The target is a phage head-tail adaptor from Desulfitobacterium, possibly a single domain of it: MNAGDLRKRITLQVLSDKTTNENGFPLPEDERYQDHVTIWAAVYPLKGSEFWTAKTTYNKNVVKFICRYIPGVNADMQIKYNNRIFDIIGVIDVDERHKWLQIMGEEVV

The starting design is an 80-residue minibinder: DEEEEEEEEEERERYFRIADQLSDQATDLANELKKNGKISESQYNRALFKINAYFSQGDDSGIEELEEFLEELEEEAKKQ

Backbone model:
Amino acid sequence: MNAGDLRKRITLQVLSDKTTNENGFPLPEDERYQDHVTIWAAVYPLKGSEFWTAKTTYNKNVVKFICRYIPGVNADMQIKYNNRIFDIIGVIDVDERHKWLQIMGEEVV
Amino acid sequence: DEEEEEEEEEERERYFRIADQLSDQATDLANELKKNGKISESQYNRALFKINAYFSQGDDSGIEELEEFLEELEEEAKKQ
């Protein structure tokens, strides 16, 4: 992995403990995410997912994010990048050395 | 000005090269401390988080924090 490719900023978001707004009304699930940390990443769009959706009217973009390792990244989190939101569908610790992380994100549109 | 932009890009590449090397060293040491039982899993995860946070500052202040944290980990490694 090459640190020189880490040219983009991404924000990892976690699901908040808050389930209601300040008025006591329930928060929609997509409003319950809060920013956790903003880090450097390489961003690589993938094109293969378009072939799986022949029966649907909507195709989602899949993106591979590569960044320095950060503990606790899991499928309950999201990535915000350029005002686009991605569900985390896969996380790989490269070589299991806790140095590099590959995160597979599926865009929420 | 294209030459100015190239110089800024080269400085950013210098930063990431140095910060990446320091992050690798700190991570290797944190991994050894965890493996040898000298730090708990909670301490280990906080150490890994700090390394990324300092790396993510993106400037010489981040490099200084990484150098300082590496020294802290080295001190922990010298303890019983």

The site on the target includes helical Ala3 and Gly4, strand residues Arg7, Arg9, Ile39, Trp40, Arg68 and Trp100, and loop residues Leu6, Tyr69 to Pro71 and Arg97 to Lys99. Binder helix 1 presents acidic side chains to the basic residues, while helix 2 covers much of the nonpolar surface. All structures and binding outcomes here are computed predictions, not measurements. Each step is made on, and compared with, the best design so far, called the template.

Step 1 combines p.Glu9Lys, p.Arg12Ala and p.Phe16Ala in helix 1, and the modelled interaction gets much weaker. In the template, Glu9 forms a salt bridge with target Arg7, Arg12 lies near that same positive charge, and Phe16 rests against target Ala3 and Trp40. The variant cannot be placed reliably. Charge reversal and loss of aromatic bulk are both plausible causes, and the template is retained.

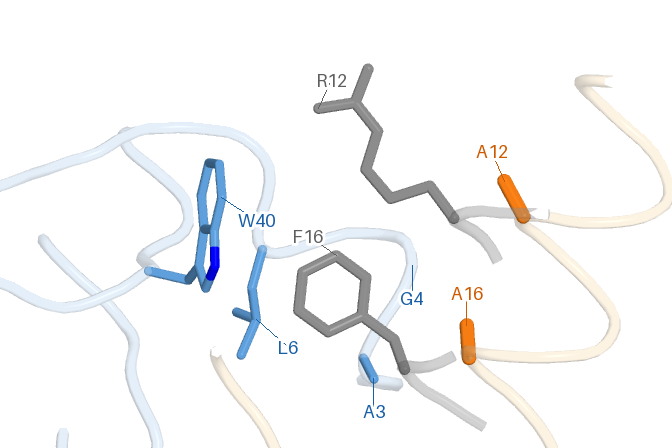
Substitutions p.Phe16Ala and p.Arg12Ala near target Ala3, Gly4, Leu6 and Trp40, with old side chains gray, new ones orange and target residues blue. These views use one predicted model apiece and draw its polar contacts as dashes; the text counts only contacts that most of the models share.

Step 2 introduces p.Asp20Ser in helix 1, which makes the modelled interaction much stronger. Asp20 contacts target Ala3 and pairs with Arg68, whereas serine only grazes these and Trp100. Binder Glu13 gains contact with target Gly4, while binder Phe55 and Ser56 lose packing against target Trp40 and Ile39, respectively. The contacts do not readily explain the gain. Possibly a carboxylate is costly to bury here, especially as binder Asp24 already pairs with target Arg68. This variant becomes the template.

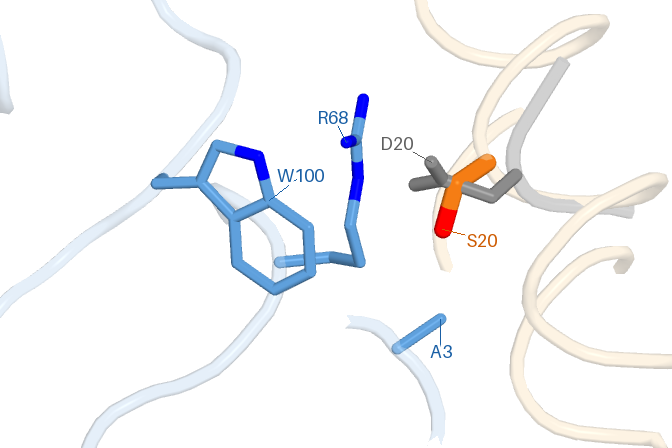
Substitution p.Asp20Ser beside target Ala3, Arg68 and Trp100.

In step 3, p.Ser56Val in helix 2 weakens the modelled interaction. The backbone of Ser56 hydrogen-bonds to target Arg9 and Trp40. Valine keeps the Trp40 bond and adds packing against target Ile39, but the Arg9 bond disappears, as does that from binder Asn52 to the target Arg68 backbone. A branched, nonpolar side chain may fit this polar strand edge poorly, and Ser56 stays.

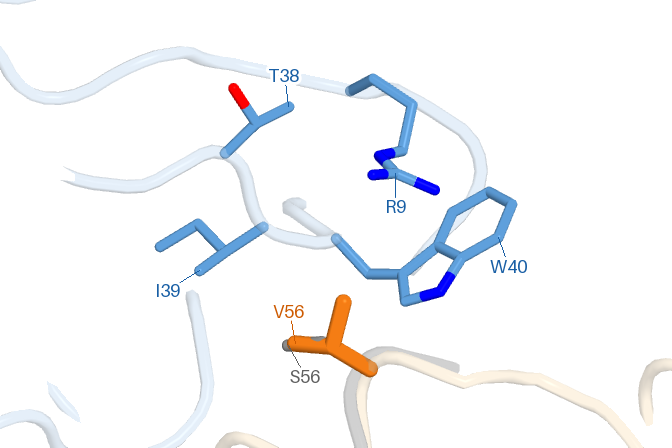
Substitution p.Ser56Val with target Arg9, Thr38, Ile39 and Trp40.

Step 4 applies p.Phe16Gln, p.Arg17Met and p.Asp24Thr to helix 1, giving a far weaker modelled interaction and no dependable pose. Template Phe16 covers target Ala3, Leu6 and Trp40, Arg17 only brushes Ala3, and Asp24 pairs with target Arg68 while contacting Lys99. The set removes both a hydrophobic anchor and a complementary charge, either of which could matter. It is discarded.

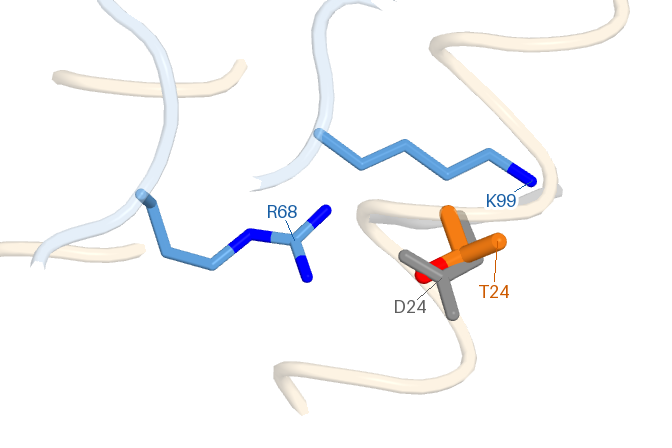
Substitution p.Asp24Thr near target Arg68 and Lys99, with the variant overlaid on the template's pose.

With p.Asp24Tyr and p.Asp28Glu in helix 1 and p.Asn45Ile in helix 2, step 5 weakens the modelled interaction sharply. Template Asp24 and Asp28 form salt bridges with target Arg68 and Lys99, respectively, and Asn45 hardly reaches target Pro71. No reliable pose emerges. Replacing the charge at position 24 with a bulky ring is a likely but unisolated cause. The template stands.

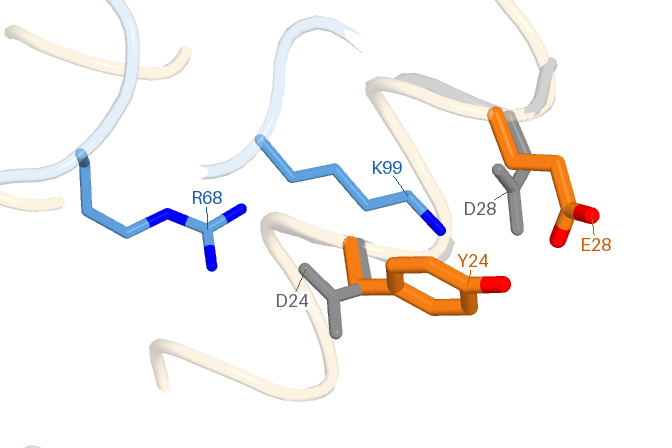
Substitutions p.Asp24Tyr and p.Asp28Glu near target Arg68 and Lys99, with the variant overlaid on the template's pose.

Step 6 brings p.Phe16Val, p.Ser20Gln and p.Asn31Leu into helix 1, and the modelled interaction becomes much weaker. Valine still reaches target Ala3 but no longer Leu6 or Trp40. Gln20 settles against target Trp100, and Leu31 cannot replace the asparagine's hydrogen bond to the target Arg97 backbone. Other contacts shift in both directions. Reduced hydrophobic coverage may contribute, and none of the substitutions is kept.

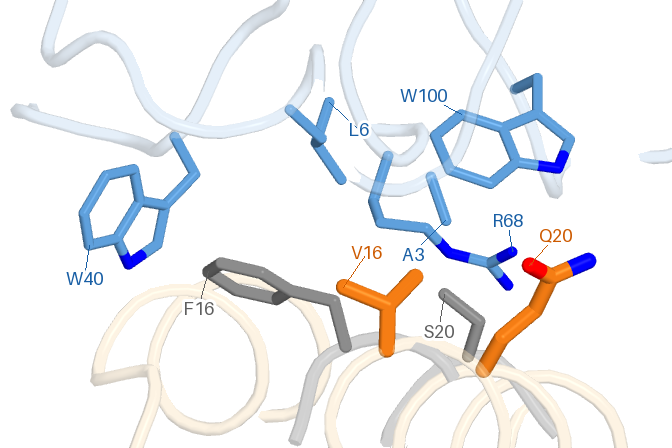
Substitutions p.Phe16Val and p.Ser20Gln with target Ala3, Leu6, Trp40, Arg68 and Trp100.

In step 7, p.Ser56Asn strengthens the modelled interaction. Like serine, asparagine bonds to target Trp40 through its backbone, though the Arg9 bond is absent. Its side chain additionally packs against target Ile39 and Trp40 and hydrogen-bonds to the Trp40 backbone. The amide thus appears to supply both packing and a polar partner for the strand, where valine offers only packing. Asn56 enters the template.

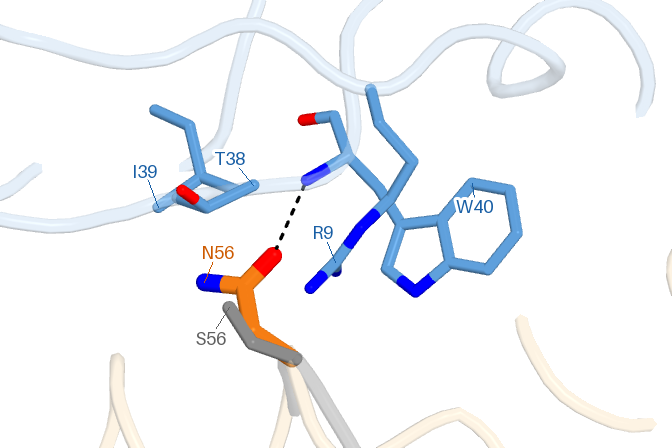
Substitution p.Ser56Asn with target Arg9, Thr38, Ile39 and Trp40.

Step 8, p.Glu71Lys in helix 3, leaves the modelled interaction essentially unchanged. Neither side chain makes a lasting contact with the target, which probably explains why the charge reversal is tolerated. The template keeps Glu71.

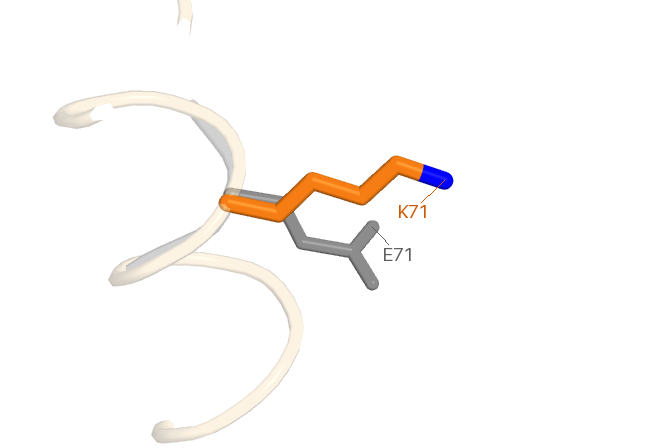
Substitution p.Glu71Lys, with no target residue near enough to be drawn.

Step 9 makes p.Phe55Tyr in helix 2, and the modelled interaction weakens. Phenylalanine lies against target Leu6 and Arg68, whereas tyrosine retains only Arg68. The added hydroxyl presumably suits this nonpolar spot poorly and moves the ring off the leucine. Phe55 is retained.

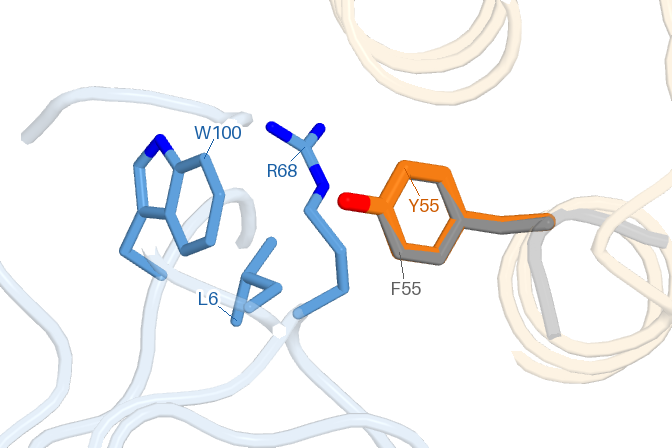
Substitution p.Phe55Tyr among target Leu6, Arg68 and Trp100.

In step 10, p.Glu9Asp has no appreciable effect on the modelled interaction. The shorter acid gives up packing against target Arg7 but preserves the salt bridge, suggesting that charge matters more than length here. Glu9 remains in the template.

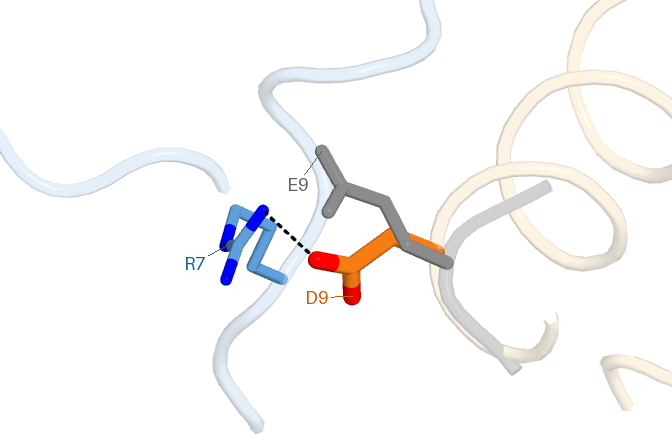
Substitution p.Glu9Asp opposite target Arg7.

Step 11 combines p.Glu13Ile, p.Phe16Met and p.Asn31Asp in helix 1, and the modelled interaction gets stronger. Methionine preserves the ring's contacts with target Ala3, Leu6 and Trp40. Ile13 touches target Gly4 more lightly than glutamate does, and Asp31 loses the bond to the target Arg97 backbone, staying loosely near Arg97 and His98. Binder Arg12 gains hydrogen bonds to the target backbone at Gly4 and Leu6, while the backbone of binder Asn56 loses its bond to target Trp40. Flexible methionine may let the helix settle differently, but no single substitution can be credited. All three pass into the template.

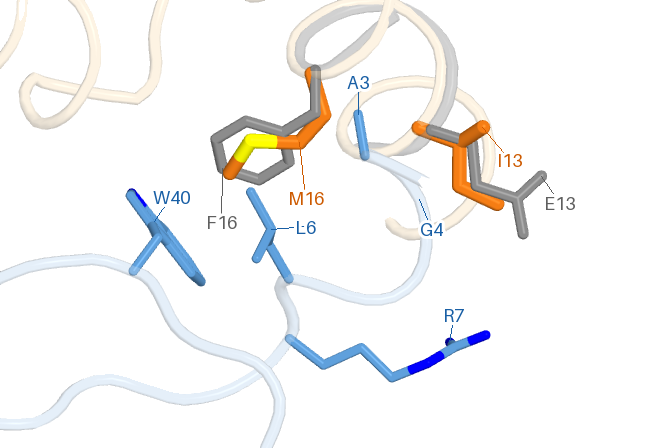
Substitutions p.Phe16Met and p.Glu13Ile with target Ala3, Gly4, Leu6, Arg7 and Trp40.

With p.Asn56Tyr in step 12, the modelled interaction is far weaker. In the current template, Asn56 packs against target Ile39 and Trp40 and hydrogen-bonds with Arg9 and the Trp40 backbone. Tyrosine keeps Ile39 but turns toward target Arg68 and Ile70, bonding to the Arg68 backbone. Binder Tyr44 loses target His98, and binder Leu48 loses target Tyr69 and Pro71, suggesting that the large ring displaces helix 2. Asn56 stays.

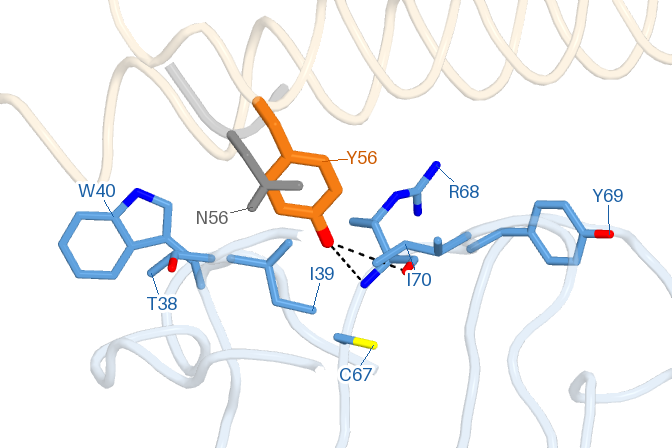
Substitution p.Asn56Tyr near target Thr38 to Trp40 and Cys67 to Ile70.

Step 13 places p.Gly58Ala in the loop after helix 2 and yields a stronger modelled interaction. Both residues only skim target Trp40. Elsewhere, binder Ile13 gains packing against target Arg7, and the Asn56 backbone regains its bond to target Trp40. Binder Arg12 loses its bond to target Gly4 and moves away from the like-charged Arg7. The benefit may be indirect, perhaps through a stiffer loop. Ala58 is carried forward.

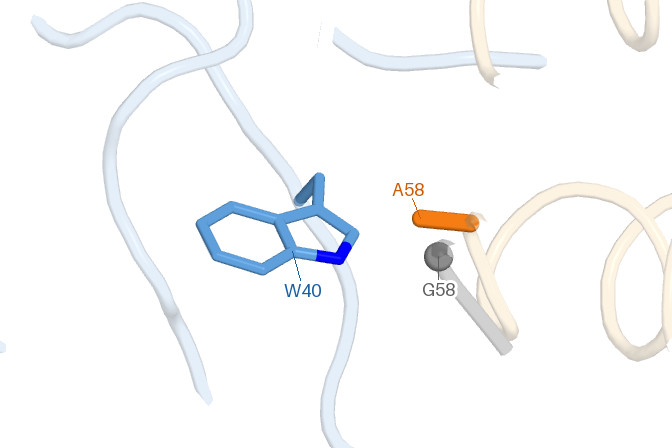
Substitution p.Gly58Ala beside target Trp40.

Step 14 introduces p.Glu9Leu, p.Met16Leu and p.Phe55Asn, which together greatly weaken the modelled interaction. Leu9 cannot form the salt bridge with target Arg7. Leu16 keeps target Trp40 but loses Leu6, and Asn55 also loses Leu6 while scarcely reaching target Arg68. The bond from binder Arg12 to the target Leu6 backbone disappears too. Uncovering that leucine and removing the charge pair may both contribute. The template is unchanged.

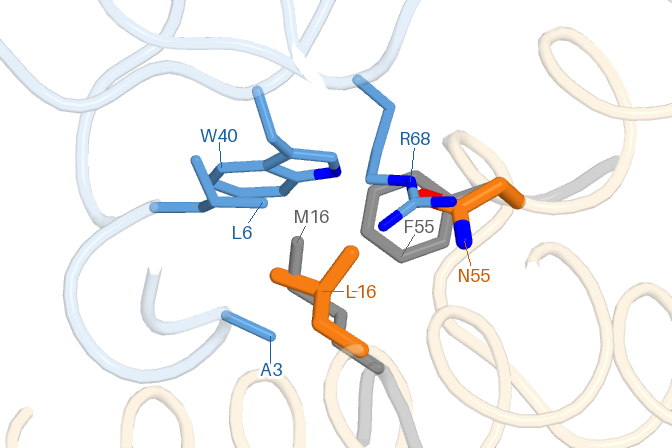
Substitutions p.Met16Leu and p.Phe55Asn with target Ala3, Leu6, Trp40 and Arg68.

In step 15, p.Asp24Glu makes the modelled interaction weaker. Glutamate still contacts target Lys99 but loses the salt bridge with Arg68, and binder Thr27 parts from target Lys99. Charge alone seems insufficient here, since the extra methylene probably misplaces the carboxylate. Asp24 is kept.

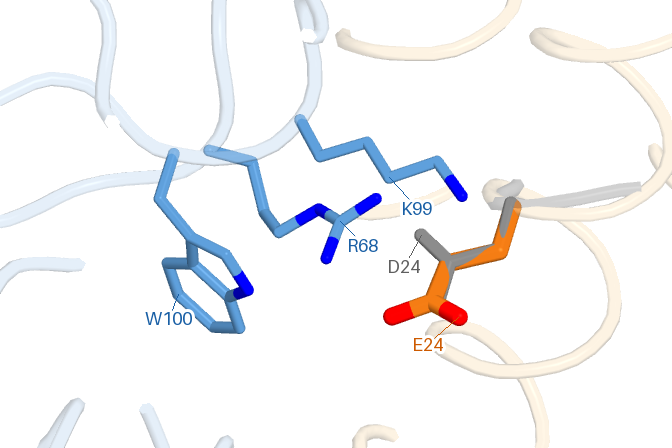
Substitution p.Asp24Glu with target Arg68, Lys99 and Trp100.

Step 16, p.Phe49Val in helix 2, leaves the modelled interaction about level. Packing shifts from target Ile70 to Pro71, and binder Ala58 closes on target Trp40. These changes may offset one another, and the template retains Phe49.

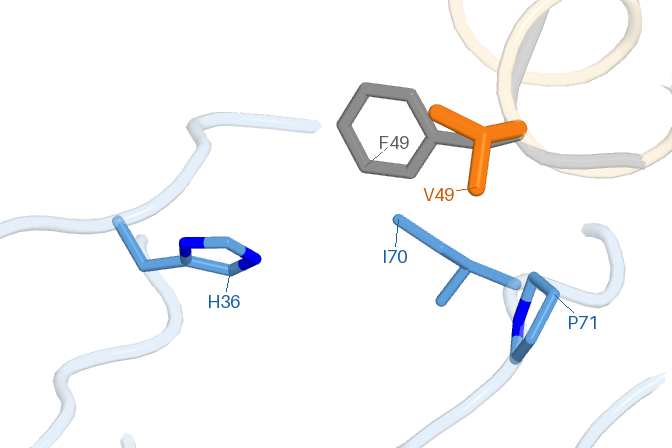
Substitution p.Phe49Val near target His36, Ile70 and Pro71.

In step 17, p.Phe49Thr makes little difference to the modelled interaction. Threonine gives up target Ile70 and only grazes Pro71, which suggests that packing at this position contributes little. The substitution is not adopted.

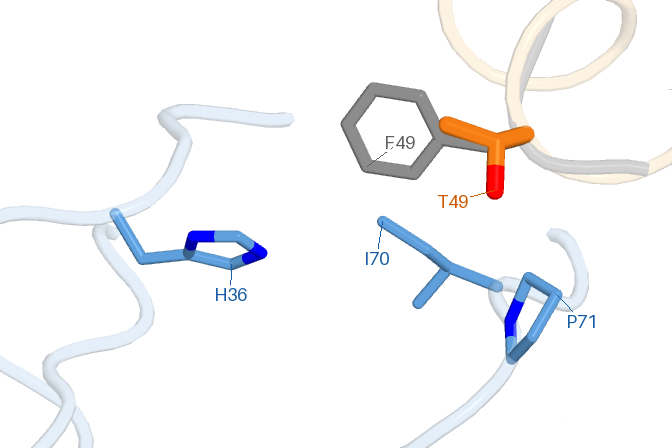
Substitution p.Phe49Thr near target His36, Ile70 and Pro71.

Step 18 combines p.Arg12Asp, p.Met16Ile and p.Phe55Gln, and the modelled interaction becomes far weaker, with no trustworthy pose. All three template residues engage target Leu6, Arg12 through a hydrogen bond to its backbone and the others through packing. Arg12 and Met16 also contact target Trp40, and Phe55 contacts Arg68. Disruption of this cluster is a plausible cause, although the individual effects are unresolved. The set is discarded.

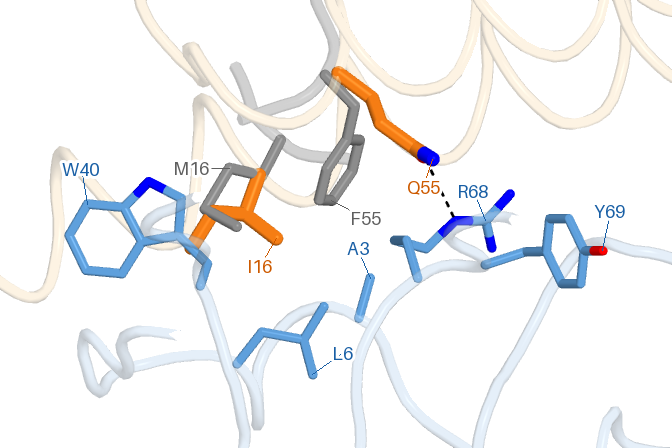
Substitutions p.Met16Ile and p.Phe55Gln with target Ala3, Leu6, Trp40, Arg68 and Tyr69.

The best design is the template from step 13, carrying p.Glu13Ile, p.Phe16Met, p.Asp20Ser, p.Asn31Asp, p.Ser56Asn and p.Gly58Ala. Its interface is predicted with confidence, and its modelled interaction is much stronger than that of the starting design.

Its sequence is: DEEEEEEEEEERIRYMRIASQLSDQATDLADELKKNGKISESQYNRALFKINAYFNQADDSGIEELEEFLEELEEEAKKQ

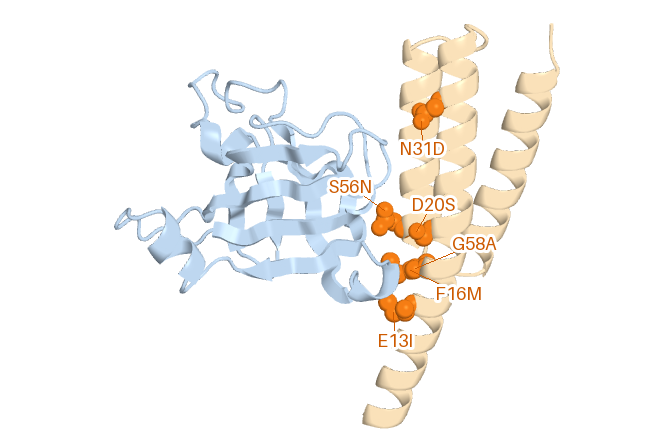
The whole final complex, with the target pale blue, the binder pale orange and side chains that differ from the start shown as orange spheres.

The predictions favor a binder that covers target Leu6 and Trp40, using methionine or phenylalanine at position 16 and phenylalanine at 55, with binder Arg12 bonding to the adjacent target backbone. They favor acids facing the basic residues: either length at position 9 for target Arg7, and specifically aspartate at 24 for target Arg68. Serine is preferred to aspartate at 20, asparagine suits the strand edge at 56, and alanine is preferred to glycine at 58. Binder Thr27, Asp28, Tyr44, Leu48 and Asn52 complete the interface along target Arg68 to Pro71, His98 and Lys99, although none is varied alone. Positions 49 and 71 tolerate the changes tried. The predictions disfavor valine or tyrosine at 56, tyrosine at 55 and glutamate at 24, and, on the less direct evidence of combined substitutions, short, branched or polar residues at 16 and loss of the acid at 9 or 24.